# Side-chain changes in a minibinder for an Acinetobacter DUF4265 protein

The target was a DUF4265 domain-containing protein from Acinetobacter.

Target sequence: MGRSLNVLNIYAGKTSSGNTKAEEVLVEDIDVNIYKLLSAPGLALNLAKGDIFKFFNSGEPVKVIHRGGNFNIHIYEANLTLEDYEDFKNELLDYLEGTIDGLSGNNMAITVPSTQGIQRVNSFFINFSEISGNSWAFTNIYKNYEDFDDETLLGWWDKKC

Starting binder: RRYEGMTPEQRILSGEAARARREEVRRLHREILEESDEDSVVFELDGAGAEDVEEWDAYRRRR

Predicted starting complex, target first:
């Protein structure tokens, strides 16, 4: 009823020179230093809309307490006309119940319910990238995004009960 | 075989194609960080619930 909205600057990565960069995100206050994410971040990794997380400062990645059940997908360099963008937005919604939560230039942050199934979601974005020539990735499914040779999956989306 | 004990999802999300995608995306992610003059990056909200977007815009305007 009385939602307490806030804006946080959460850790988004480091430059090659070691400078920390943050990303501004919209959250709901849950408790002291505990927040719920209200939209998919476009740079911060291992975090998605609906996740509940601990945050103290922007110098280190947030700590996810509870997964909200959404994949976060980033699309890079999707040079779309306005018409192609609207077609993609509609197809994403119709096929995957997905939304475009964030937009910066040709880069997008996308929320998709994990109940759609990771194989189905993976196939959709592979097909889109083949047509549009963009790059894309899931951003909240691997344990270690700093080492792309580490193929360990978090597995939170594979719930049988 | 290297896939023994892996779930179907692991088989799709592991391997040369998946690794190449992760590598490319890491590079592009880094480029965005490098090109930003600001300490904090903003992605404009789109596709969030209409009520959340309007409430957020109103909140921002007060600041």
């Amino acid at each position: 009823m009385g939602r307490s909205l806030n804006v946080l600057n959460i850790y988004a990565g480091k430059t090659s020179s070691g400078n920390t960069k943050a990303e501004e995100v919209l959250v709901e206050d849950i408790d002291v230093n505990i927040y719920k994410l209200l939209s998919a971040p476009g740079l911060a990794l291992n975090l998605a809309k609906g996740d509940i997380f601990k945050f103290f400062n922007s110098g280190e990645p947030v700590k996810v307490i509870h997964r909200g059940g959404n994949f976060n997908i980033h699309i890079y360099e999707a040079n779309l006309t306005l018409e192609d963008y609207e077609d993609f937005k509609n197809e994403l919604l119709d096929y995957l119940e997905g939304t475009i939560d964030g937009l910066s230039g040709n880069n997008m942050a996308i929320t998709v319910p994990s109940t759609q199934g990771i194989q189905r979601v993976n196939s959709f974005f592979i097909n889109f990238s083949e047509i549009s020539g963009n790059s894309w990735a899931f951003t909240n499914i691997y344990k270690n995004y700093e080492d792309f040779d580490d193929e360990t999956l978090l597995g939170w989306w594979d719930k049988k009960c | 075989r290297r896939y023994e004990g892996m779930t179907p999802e692991q088989r799709i999300l592991s391997g040369e194609a998946a690794r190449a995608r992760r590598e490319e995306v890491r590079r592009l992610h880094r480029e965005i960080l490098e090109e930003s003059d600001e300490d904090s990056v903003v992605f404009e909200l789109d596709g969030a619930g209409a009520e959340d977007v309007e409430e957020w815009d109103a909140y921002r305007r007060r600041r």

All structures and binding outcomes here were predicted by computer, not measured.

## Round 1: E23A

E23A left predicted binding about the same, so the starting design remained the reference. In the binder's second helix, both glutamate and alanine touched target F148, suggesting that the acidic group added little.

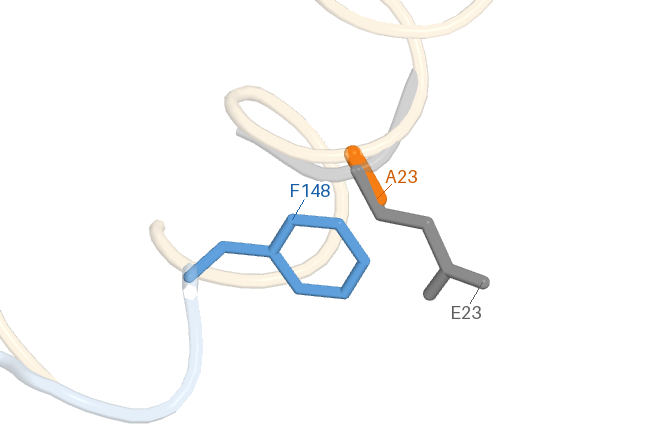
E23A beside target F148, with the old side chain gray, the new one orange and the target blue. Only one of the repeated predictions is pictured each time, with dashes for its possible hydrogen bonds; the discussion ignores those that don't recur across predictions.

## Round 2: E34Y

With E34Y, predicted affinity was far lower, and the change was dropped. Binder E34, in the second helix, had touched target T15 and hydrogen-bonded to the backbone and side chain of S16. Tyrosine lay against both residues without those bonds, so bulk was apparently a poor substitute for polar pairing with this loop.

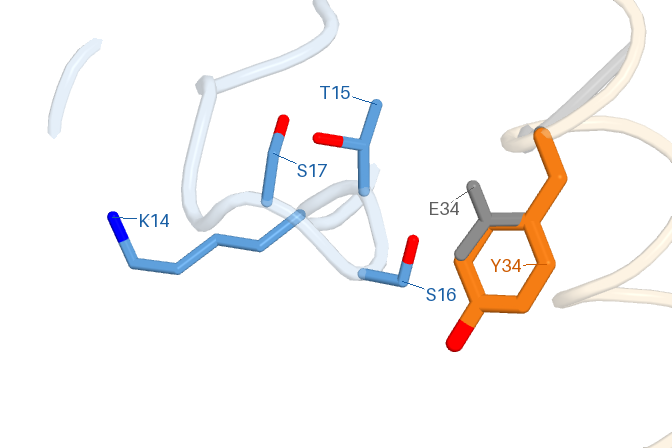
E34Y with target K14, T15, S16 and S17.

## Round 3: R22H+E34D+D46E

R22H+E34D+D46E came out level with the reference in the prediction and was not kept. In the second helix, binder H22 lacked arginine's hydrogen bonds to the target backbone, while D34 preserved the bonds to target S16. In the binder's long loop, E46 exchanged a hydrogen bond to target Y85 and a salt bridge to K89 for a backbone bond to D101 and contact with L103. Gains and losses may have cancelled.

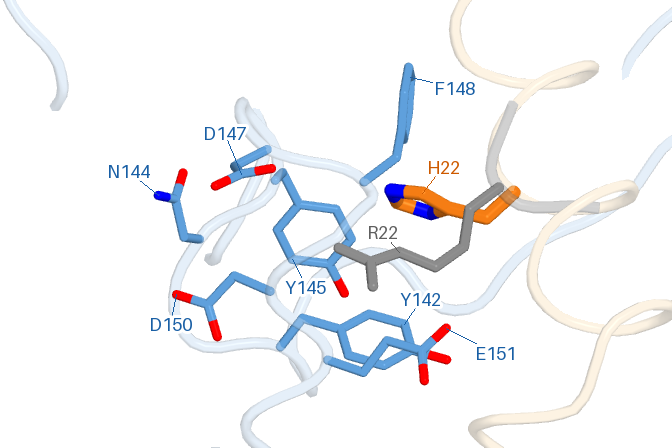
R22H among target Y142, N144, Y145, F148 and D150.

## Round 4: I32Q+V41F+A48Y

The modelled interaction got weaker with I32Q+V41F+A48Y, so the reference stood. Binder Q32 still met target L43 and Y76, but placed a polar amide against largely hydrophobic side chains. In the long loop, F41 kept its backbone bonds and reached target K21, while binder Y48 found no stable partner. No single change could be blamed.

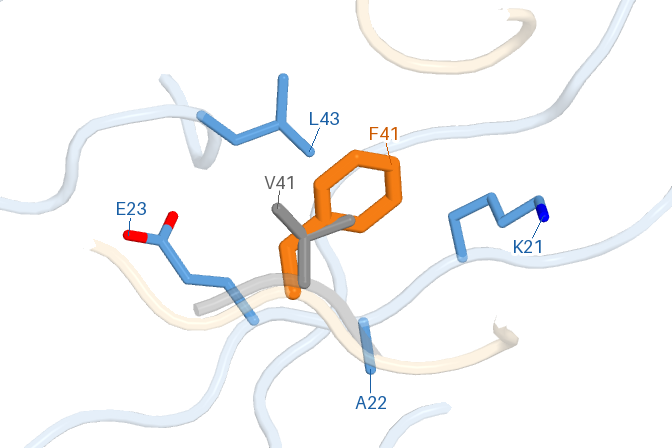
V41F near target K21, A22, E23 and L43.

## Round 5: W56L

W56L made no appreciable difference to predicted affinity and was set aside. Tryptophan in the binder's third helix had rested on target V7 and L26, whereas leucine reached only L26. The large ring seemed dispensable.

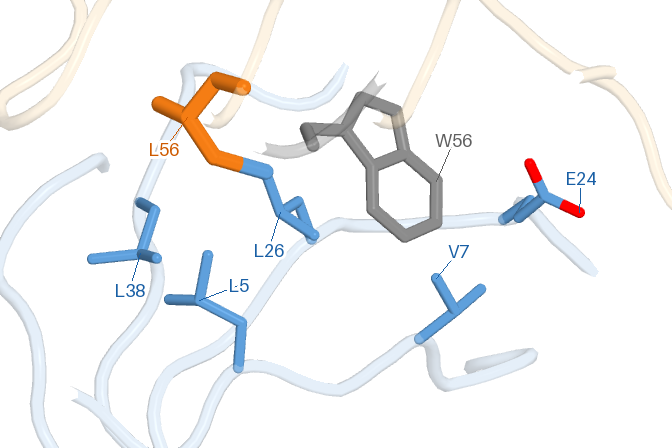
W56L with target L5, V7, E24, L26 and L38.

## Round 6: R19A+I32V+D46H

R19A+I32V+D46H was expected to reduce affinity and was not adopted. Alanine at binder position 19 removed a salt bridge to target D149 and most contact with F148. Binder V32 kept isoleucine's partners, and H46 rearranged its contacts much as E46 had. The lost charge pairs may have mattered, but were not tested separately.

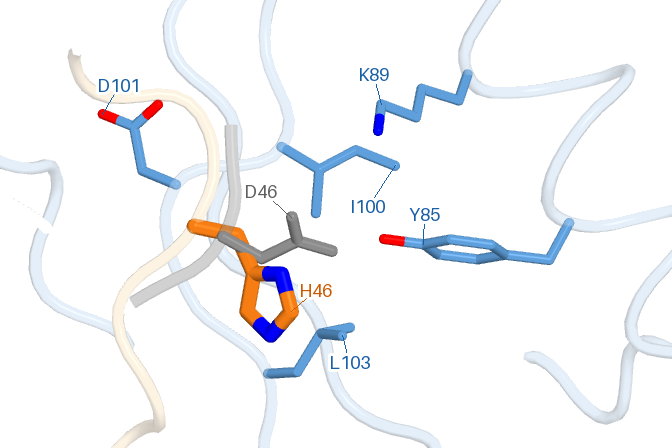
D46H beside target Y85, K89, D101 and L103.

## Round 7: D46A+G47Y

Predicted binding was weaker for D46A+G47Y, leaving the reference in place. Binder A46 gave up target Y85 and K89 and settled against the strand from I100 to L103. Binder Y47 lost glycine's backbone bond to target I100 and made no lasting contact. Glycine may have allowed a loop shape that tyrosine could not easily adopt.

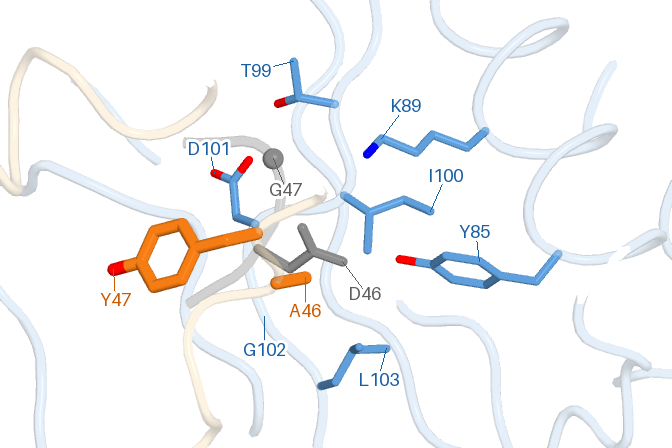
D46A+G47Y with target Y85, K89 and T99 through L103.

## Round 8: L13G+E23R+E34W

L13G+E23R+E34W came out behind in the prediction and was discarded. Binder L13, in the first helix, had nestled among target I118, F138, I141 and L153; glycine retained only the backbone bond to Y142. Binder R23 gained a salt bridge to target D149, but binder W34 lost the bonds to target S16. Either the vacated hydrophobic patch or the missing bonds could have been costly.

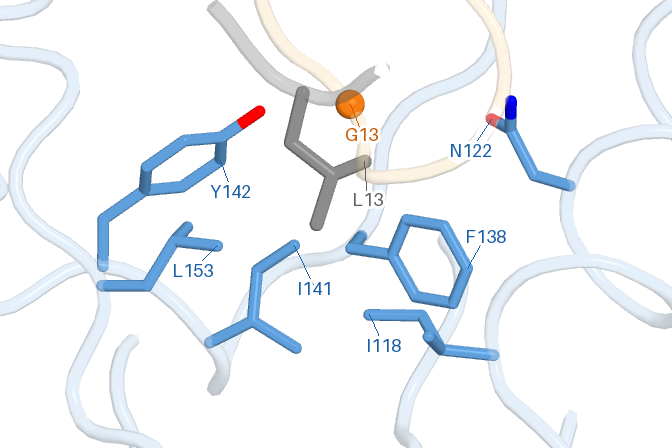
L13G among target I118, F138, I141, Y142 and L153.

## Round 9: R21F

R21F lowered predicted affinity and was not kept. From the second helix, phenylalanine maintained contact with target W136 and added A137. However, the binder's first helix lost contacts with target I118, Q119 and I141, suggesting that the ring disturbed the neighbouring helix's fit.

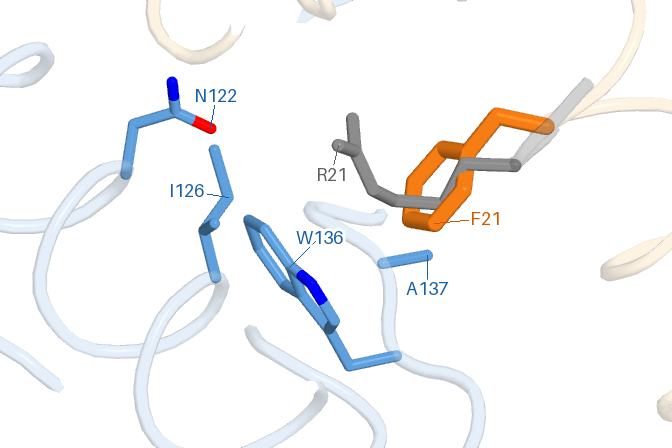
R21F near target N122, I126, W136 and A137.

## Round 10: V25R

V25R strengthened the modelled interaction, and this variant became the reference. Valine, midway along the binder's second helix, had touched target Y76, W136 and A137. Arginine let go of W136 but extended to target L45 and Y145. No salt bridge appeared at this position, so reach probably mattered more than charge.

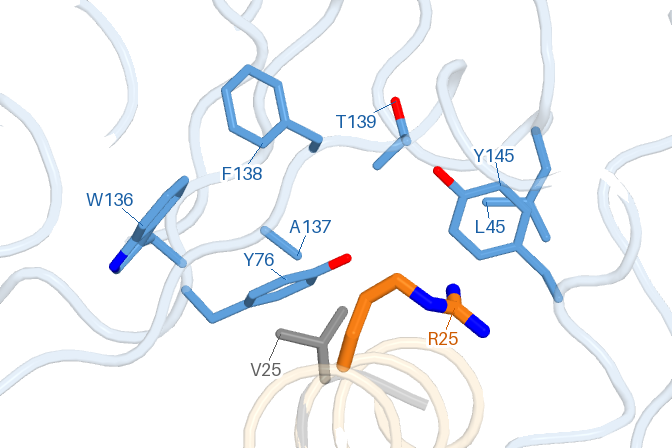
V25R with target L45, Y76, W136, A137 and Y145.

## Round 11: S14L+D52E

Predicted affinity was higher with S14L+D52E, and both changes joined the reference. Serine in the first helix had only grazed target E151, whereas leucine lay against E151 and hydrophobic L153. In the third helix, the longer E52 kept the salt bridge to target R3 and reached L26, while binder E51 also paired with R3. Added nonpolar contact at either site could explain the gain.

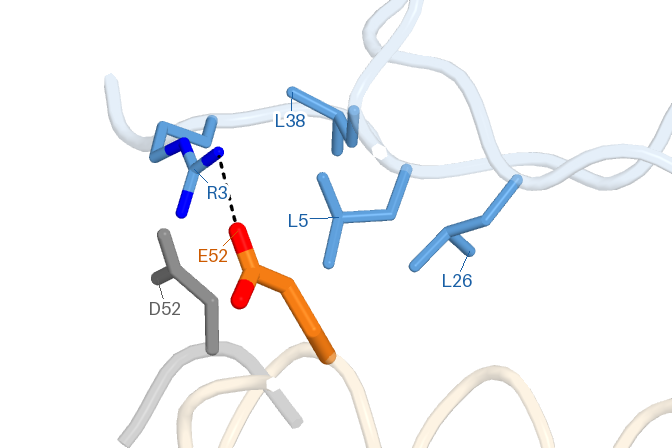
D52E beside target R3, L5, L26 and L38.

## Round 12: E34Y+D39W+Y59Q

E34Y+D39W+Y59Q weakened predicted binding and was dropped. Binder Y34 again lacked the bonds to target S16, and Q59 abandoned tyrosine's contacts with target V7 and E24. In the long loop, W39 added packing against target N9 and A22. Round 2 made E34Y a likely contributor to the decline.

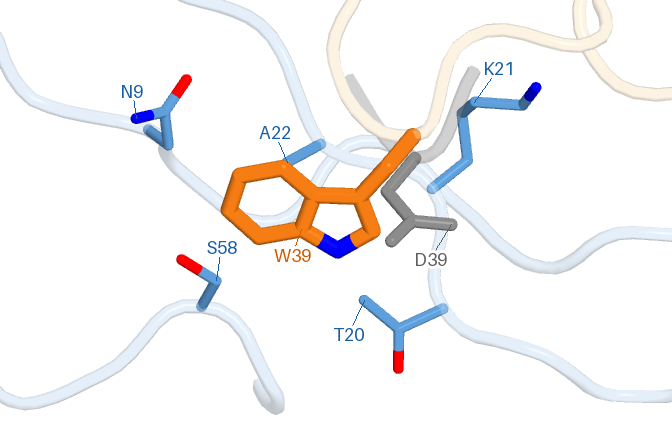
D39W near target N9, T20, K21 and A22.

## Round 13: H29R

H29R fell behind in the prediction, so the reference kept histidine. Arginine, in the second helix, preserved the hydrogen bonds to the backbone of target A12 and L43, but shifted its packing from L43 to L45 and Y76. Binder R25 meanwhile lost target L45 and Y145, hinting that the two arginines competed for space.

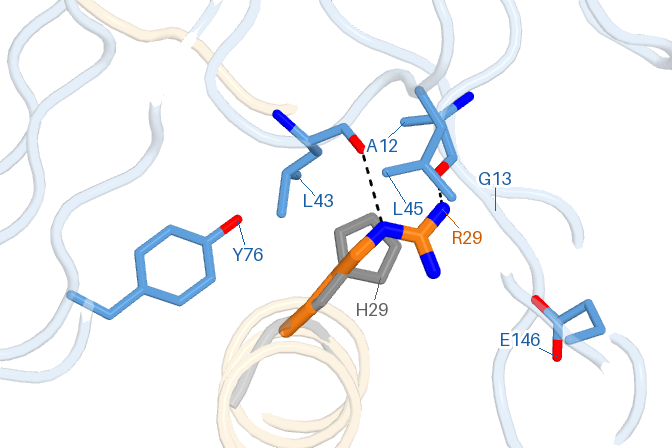
H29R with target A12, L43, L45 and Y76.

## Round 14: I12L

The modelled interaction was essentially unchanged by I12L, which was not carried forward. Both isomers met target Q119 and N122 from the first helix, so the position of the branch seemed unimportant.

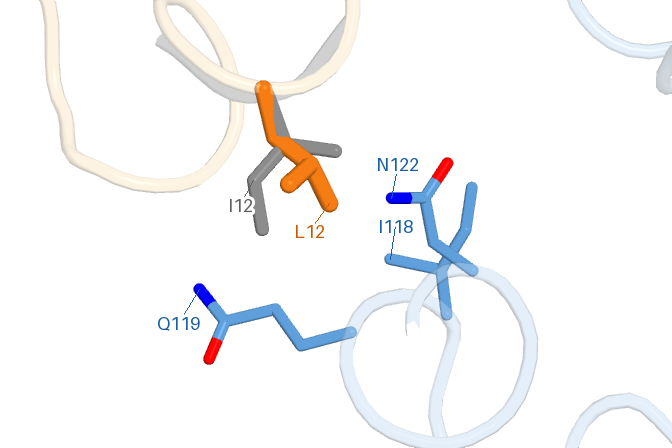
I12L beside target I118, Q119 and N122.

## Round 15: R25M+D46E+E55A

R25M+D46E+E55A was expected to enhance affinity, and all three changes entered the reference. Binder M25 left target L45 and Y145, kept Y76 and A137, and added H74, S135 and W136. Flexible, nonpolar methionine plausibly suited these aromatic neighbours. Binder E46 traded target Y85 and K89 for packing along D101 to L103, and binder A55 retained target L5 but not L26. The gain could not be assigned to any one change.

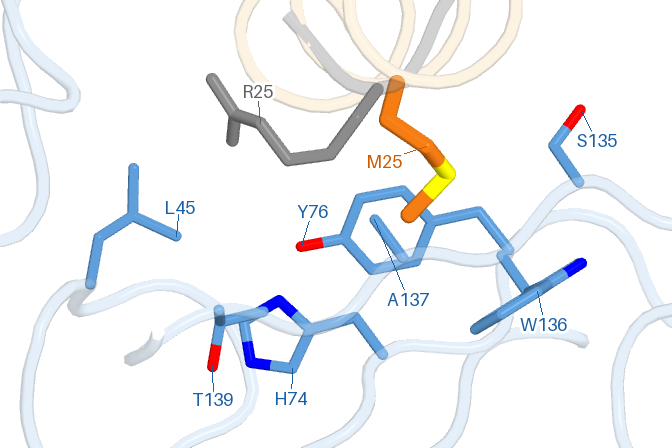
R25M among target H74, Y76, S135, W136 and A137.

## Round 16: E52L

With E52L, predicted binding held about steady, and the reference kept glutamate. Leucine in the third helix gave up the salt bridge to target R3 while adding L5 and L38 to its contact with L26. Hydrophobic packing apparently offset the lost charge pair.

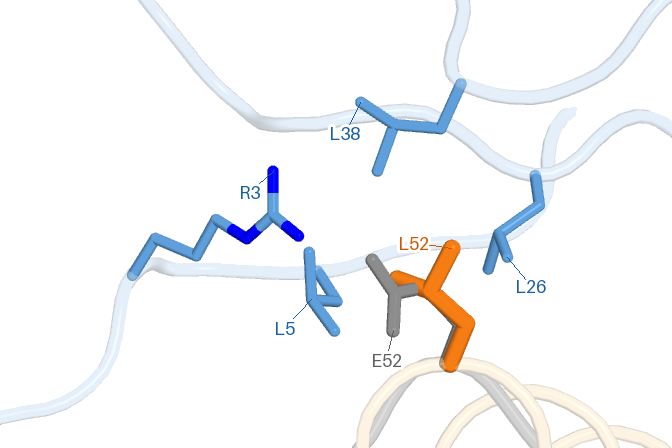
E52L with target R3, L5, L26 and L38.

## The final design

The best design overall came from round 15 and carried S14L+V25M+D46E+D52E+E55A relative to the start. Its predicted binding was far stronger than the starting binder's, and its interface was modelled with confidence.

Final binder: RRYEGMTPEQRILLGEAARARREEMRRLHREILEESDEDSVVFELEGAGAEEVEAWDAYRRRR

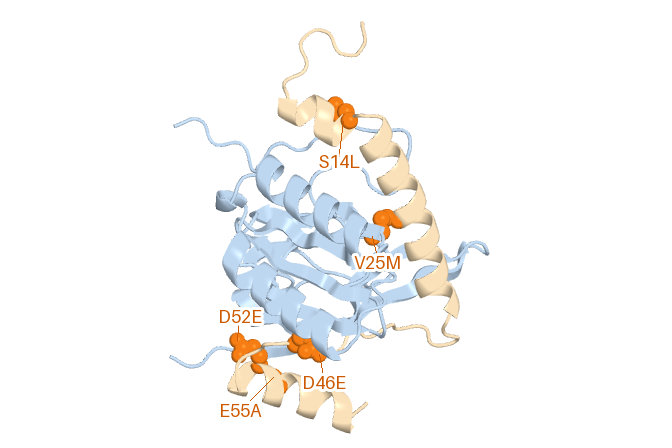
The whole final complex, with the target pale blue, the binder pale orange and side chains that differ from the start as orange spheres.

## What this target wants from a binder

In the binder's second helix, the predictions favored an acidic residue at position 34 that could hydrogen-bond to target S16, and a long, flexible side chain at 25 beside target Y76 and A137. They also preferred histidine to arginine at 29, and arginine to phenylalanine at 21.

Combined changes gave less certain support to leucines at binder positions 13 and 14, against the hydrophobic patch around target L153. The long loop held target strands through backbone bonds from binder D39, V41, E44 and E46, with F43 lying against target L43 and L103, although F43 was never varied. Binder positions 12, 23, 52 and 56 tolerated the single changes tried.

The clearest thing to avoid was an aromatic residue at binder position 34. Variants that included glycine at 13, tyrosine at 47 or a replacement for I32 also had weaker predicted binding, though always alongside other changes.